# Designing a helical minibinder against a Prevotella esterase

The binder covers a loop-rich patch of an esterase from an unclassified Prevotella, where aromatic side chains lie between a pair of arginines on one side and a polar, partly acidic rim on the other. All structures and binding effects here are predicted by computation, and none has been measured.

Target sequence: MEKTEILINKRNCRMYGNVDANYVLIQPVDEHNLEVLDEEVDMIAGAVDESFLLVAYPIEQWLEELSPWSTPPVFGKQAFGDGAADTLQVIIKQMIPALRDKRVVAKSPIYIIGGYSLAGLFALWVGCQSNMFQAVVAASPSVWFPRWLEFAEHHPQHVKAVYLSLGDREEHTRNQQMVLVGECIRRQYELCQQQVGMSSILEWNPGNHFQQSVERTAKGFIWALRQLSAS

Starting binder, 89 residues: GRNIADIIDEFQEMVEDILREAAKLNAEDDDDDDDDDDDDDDAELREDLADELEMLYWFVMQQHGSQLSSRERAQLYELAMALLRRINR

Substitutions are always in the binder. Each mutant is compared with the working design, the best one so far.

## The second helix and its flanks

Glu52His with Tyr57Ser and Arg73Phe is worth a look, because it is predicted to impair binding severely. Glu52 starts in a salt bridge with target Arg174, while Tyr57 and Arg73 only graze the target. The mutant has no reliable modelled pose, so its contacts cannot identify a cause.

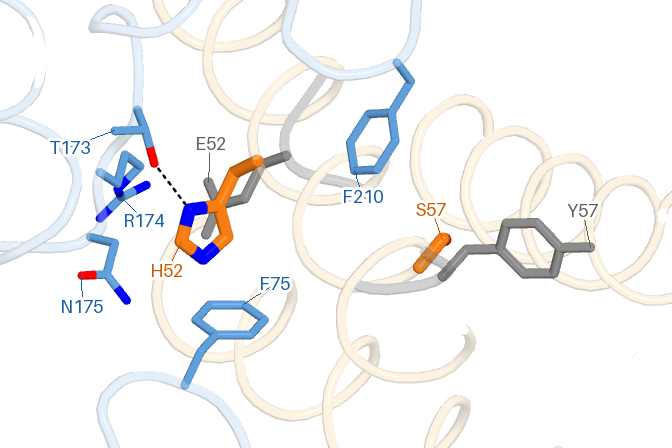
Glu52His and Tyr57Ser near target Arg174 and Phe210, with old side chains gray, new ones orange and target residues blue. Dashes in these pictures mark polar contacts in a single prediction; the discussion ignores those that don't recur across predictions.

There is reason to expect that Glu52Tyr, Gln62Tyr and Ser66Ala together make binding much weaker. Besides the Glu52 salt bridge, they remove the Gln62 amide that hydrogen-bonds to target Asp30 and Trp62; Ser66 is peripheral. The new rings may be too bulky, but the pose is again too uncertain to tell.

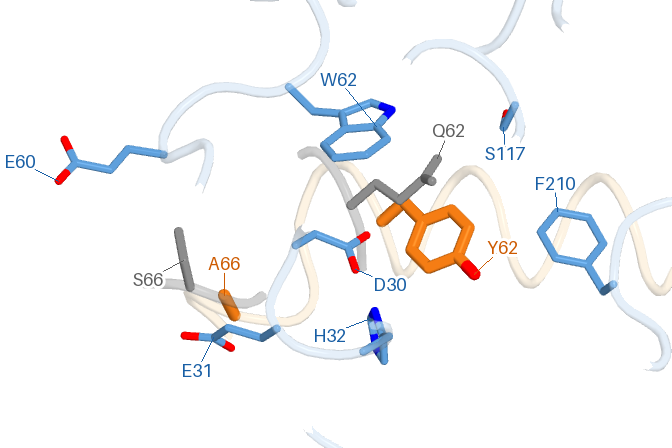
Gln62Tyr and Ser66Ala near target Asp30, Glu31 and Trp62.

With Ile18Phe and Gln63Val, the modelled binder appears to bind less tightly. Val63 still rests against target Leu63 and Gln78, but Phe18 makes no lasting contact, and binder Asp17 and Glu52 lose their salt bridges to Arg174. The larger residue at 18 may disturb that edge.

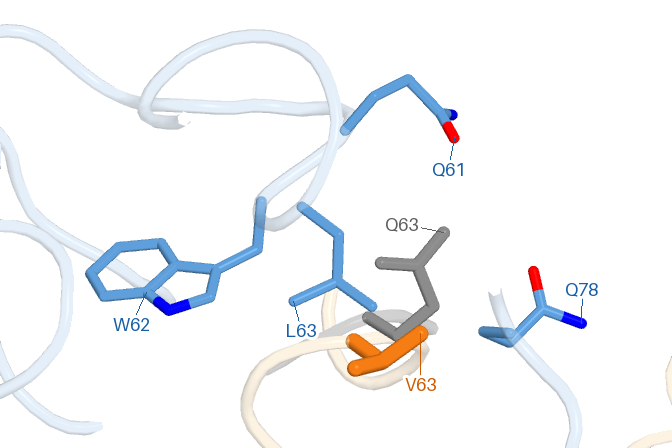
Gln63Val beside target Leu63 and Gln78.

## Around the target's Phe210 and Phe75

With Met14Ser and Asp51Val in place, predicted binding rises. Asp51 pairs with target Arg169 and hydrogen-bonds to Asn208; valine gives up both bonds and packs against Asn208 and Phe210. A nonpolar group plausibly suits that ring better than a carboxylate, which is costly to strip of water. Ser14, which loosens the contact with target Gly76, could also contribute. This mutant becomes the working design.

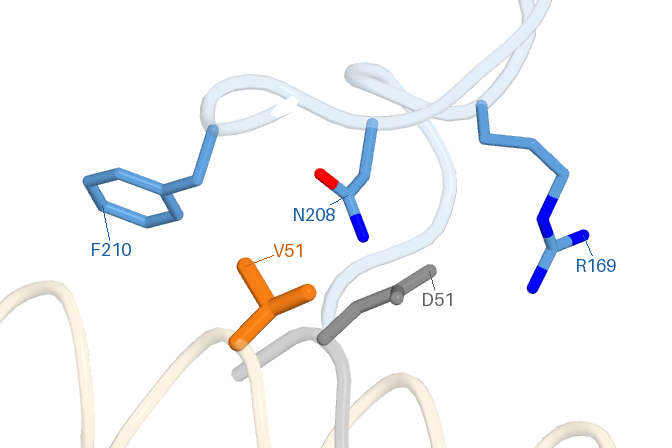
Asp51Val among target Arg169, Asn208 and Phe210.

Val51Thr with Val60Pro deserves attention, because it impairs computed binding. Threonine swaps a methyl for a hydroxyl and only brushes target Asn208 and Phe210. Pro60 loses a faint contact with target Gln78 and, lacking a backbone NH, may distort the helix. Either could be responsible.

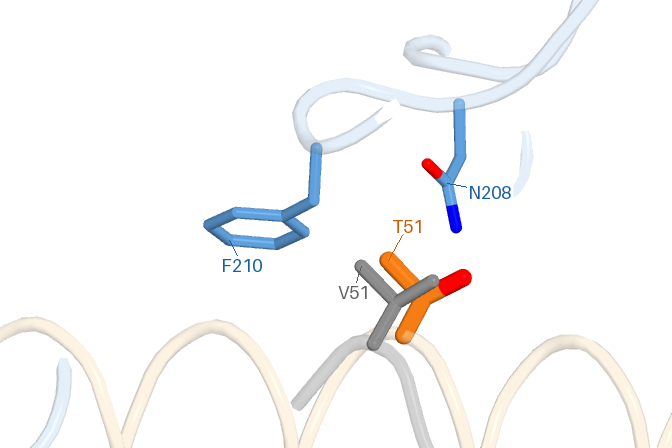
Val51Thr beside target Asn208 and Phe210.

Glu10Phe, Glu44Gln and Glu52Asn together can be expected to make binding neither stronger nor weaker. Position 10 lets go of target Lys77 and Gln78, position 52 releases Phe75 and Arg174, and Gln44 stays marginal. Binder Asp48 switches from Arg169 to Arg174, perhaps compensating, so the Glu52 salt bridge looks dispensable here.

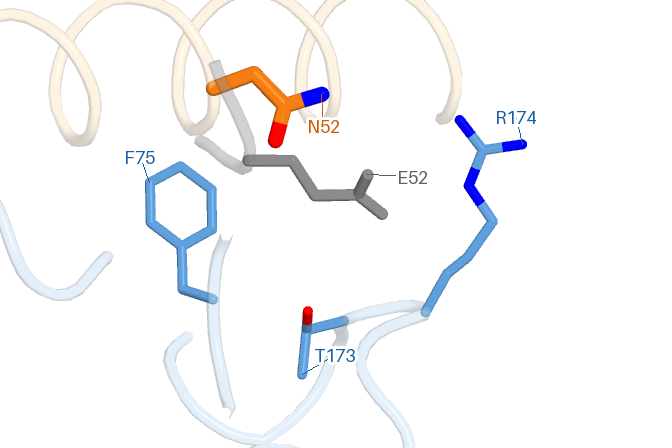
Glu52Asn near target Phe75, Thr173 and Arg174.

With Glu54Gln, Met55Trp and Val60Ser, the binder appears to bind more tightly in the model. Trp55 meets the same target residues as methionine (Phe75, Met178, His209 and Phe210), but its broad, rigid ring probably fills the space better. Gln54 stays against Phe210 without a charge, and Ser60 has no stable contact. Binder Glu21 also takes over from Asp17 in pairing with Arg174. The credit cannot be divided, and all three substitutions join the working design.

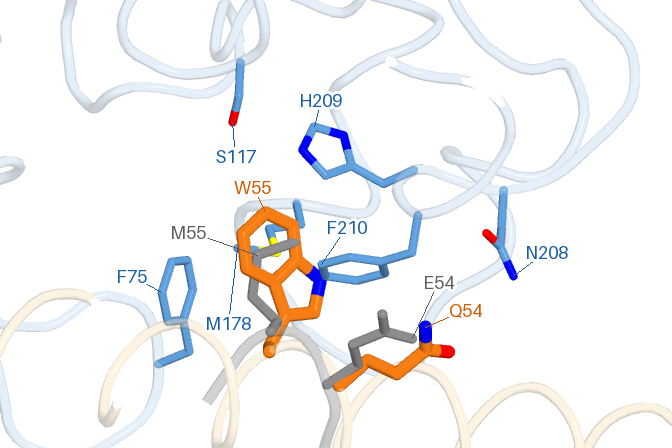
Met55Trp and Glu54Gln with target Phe75, Met178, His209 and Phe210.

## The arginine edge and the opposite rim

With Asp41Glu, Glu44Asp and Leu76Phe in place, predicted binding stays level. Positions 41 and 76 remain off the interface. Asp44 turns a glancing contact with target Arg169 into a salt bridge, but exposed ion pairs compete with water and often add little.

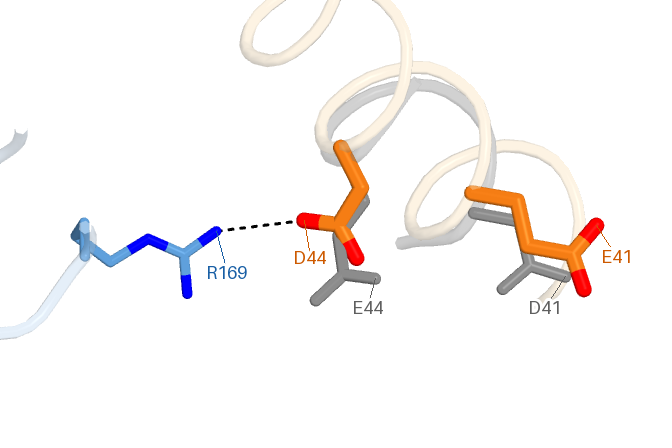
Glu44Asp and Asp41Glu with target Arg169.

Leu45Phe with Arg73Lys merits a look, because it sharply impairs modelled binding. Lys73 gains a salt bridge to target Glu31, but Phe45 loses leucine's packing against Arg174, and binder Glu21 and Asp48 leave that arginine too. The ring may unsettle this whole edge.

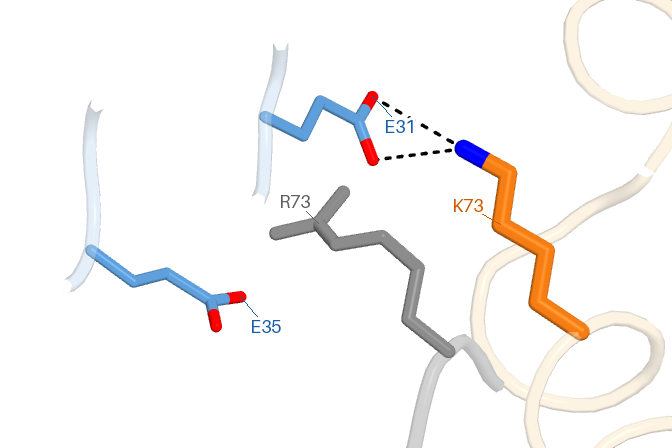
Arg73Lys near target Glu31 and Glu35.

There is reason to expect that Glu44Thr, Leu45Glu and Glu47Tyr leave binding about as strong. Thr44 and Glu45 make no persistent contact, while Tyr47 trades a salt bridge with target Arg169 for packing against His172. Losing the Leu45 contact is therefore unlikely to explain the previous result alone.

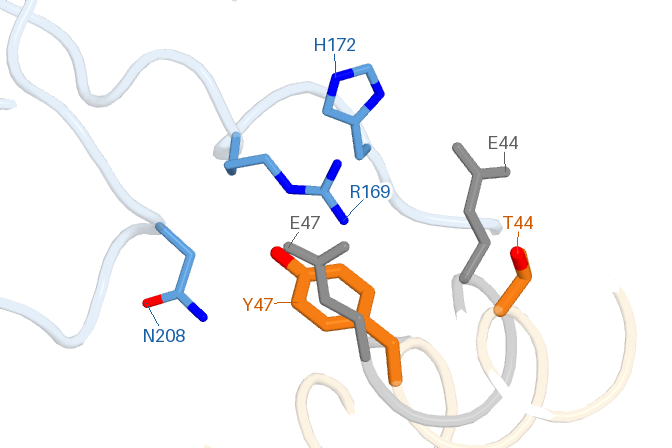
Glu47Tyr and Glu44Thr near target Arg169 and His172.

With Glu47Pro and Gly65His, the binder is predicted to bind far less tightly. Pro47 contacts target Arg174 instead of Arg169, and His65, like glycine, only skims Glu31, now along with Glu60. Since the mutant with Tyr47 tolerates losing the same salt bridge, helix distortion by proline is a likelier cause, though His65 may share the blame.

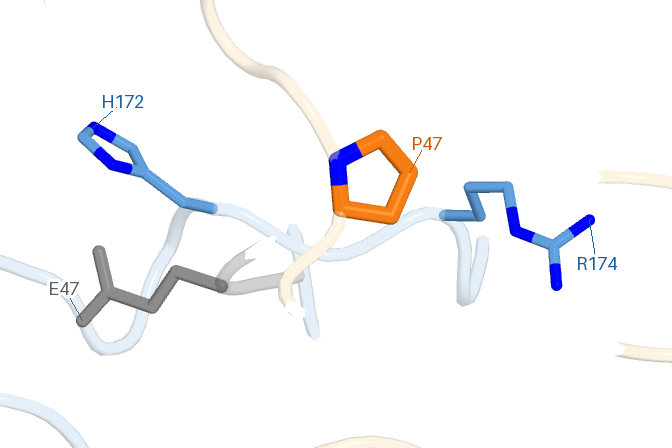
Glu47Pro near target His172 and Arg174, with the old binder laid onto the new pose.

With Glu52His, Leu56Phe and Trp58Phe in place, computed binding falls steeply. His52 abandons target Arg174 for Phe75, which Phe56 now also touches, and Phe58 keeps tryptophan's contact with target Trp62 using a smaller ring. Crowding is plausible: every mutant with a ring at 52 fares badly, unlike the one with asparagine, although each carries other changes.

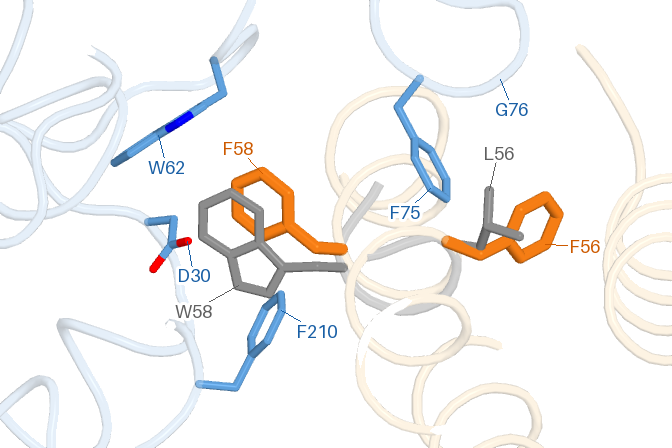
Trp58Phe and Leu56Phe with target Trp62, Phe75 and Gly76.

Glu44Asp with Asp48Leu is worth examining, because it doesn't move predicted binding. Asp44 bonds to target Arg169 and His172, and Leu48 extends the packing on Arg174 to His172 and Thr173. The added contacts bring no clear benefit, so the working design keeps Glu44 and Asp48.

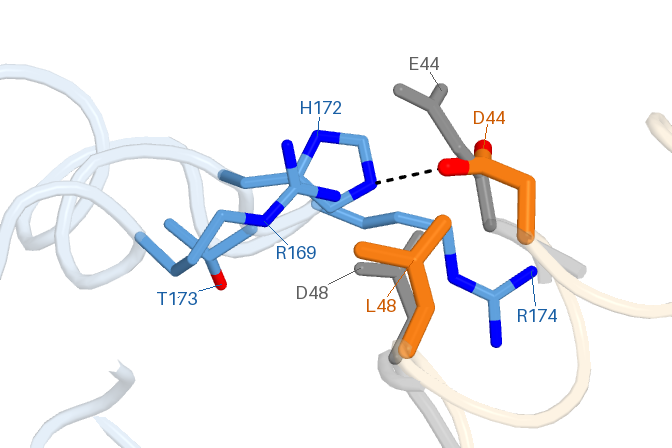
Asp48Leu and Glu44Asp along target Arg169, His172, Thr173 and Arg174.

Glu21Asp, Gln63Glu and Arg73Leu together are expected to make binding weaker. Asp21 preserves the salt bridge with target Arg174, and Leu73 loses only fleeting contacts. Glu63 still lies against target Gln78 but no longer hydrogen-bonds to it, perhaps because a carboxylate cannot donate a hydrogen as the amide can.

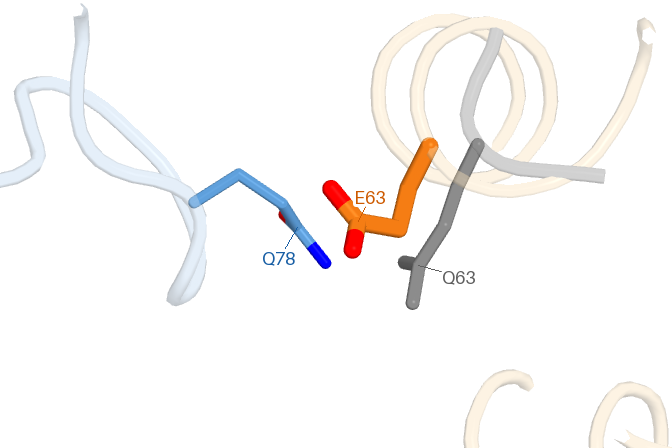
Gln63Glu beside target Gln78.

With Glu44Arg, Leu45Asn and Leu56Met, the modelled binder appears to hold the target less tightly. Met56 gains packing against target Phe75 and Gly76, Asn45 leaves Arg174, and Arg44 puts a positive charge next to Arg169. Repulsion is a reasonable suspect, since mutants with acidic or neutral replacements at 44 hold level.

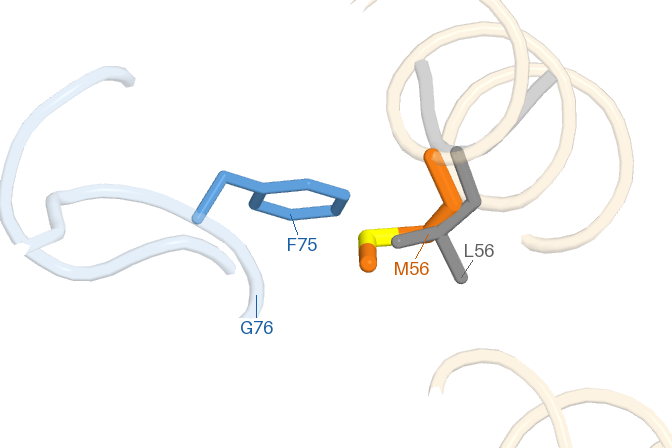
Leu56Met beside target Phe75 and Gly76.

## The whole interface

The best design carries Met14Ser, Asp51Val, Glu54Gln, Met55Trp and Val60Ser. It has a confidently modelled interface and is predicted to bind far better than the starting binder.

Final sequence: GRNIADIIDEFQESVEDILREAAKLNAEDDDDDDDDDDDDDDAELREDLAVELQWLYWFSMQQHGSQLSSRERAQLYELAMALLRRINR

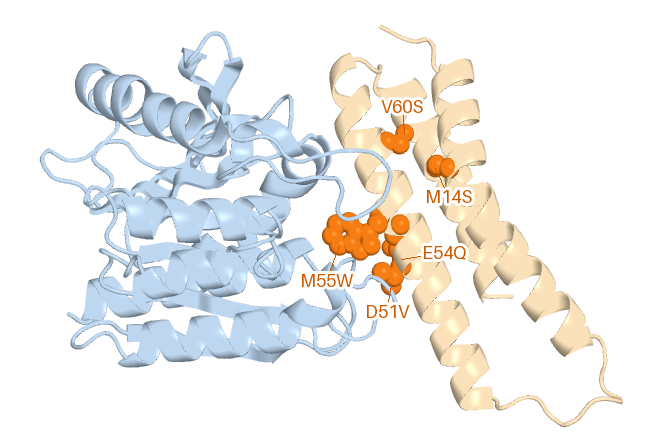
The final complex, with the target pale blue, the binder pale orange and side chains that differ from the start as orange spheres.

The predictions favor an uncharged center on the binder's second helix: valine at 51 and glutamine at 54 against target Phe210, and tryptophan at 55 among target Phe75, Met178, His209 and Phe210. Binder Trp58 and Phe59 continue that surface toward target Trp62 and Leu63, while the amides of Gln62 and Gln63 hydrogen-bond to target Asp30 and Gln78.

Acids at binder positions 21, 47 and 52 complement the target's arginines, with Leu45 and Asp48 resting against Arg174, though several of these contacts look replaceable and extra ones add little. Because the substitutions come in groups, the cautions are tentative: avoid proline within the second helix, rings at 45 or 52, a positive charge at 44, and replacing the amides at 62 and 63.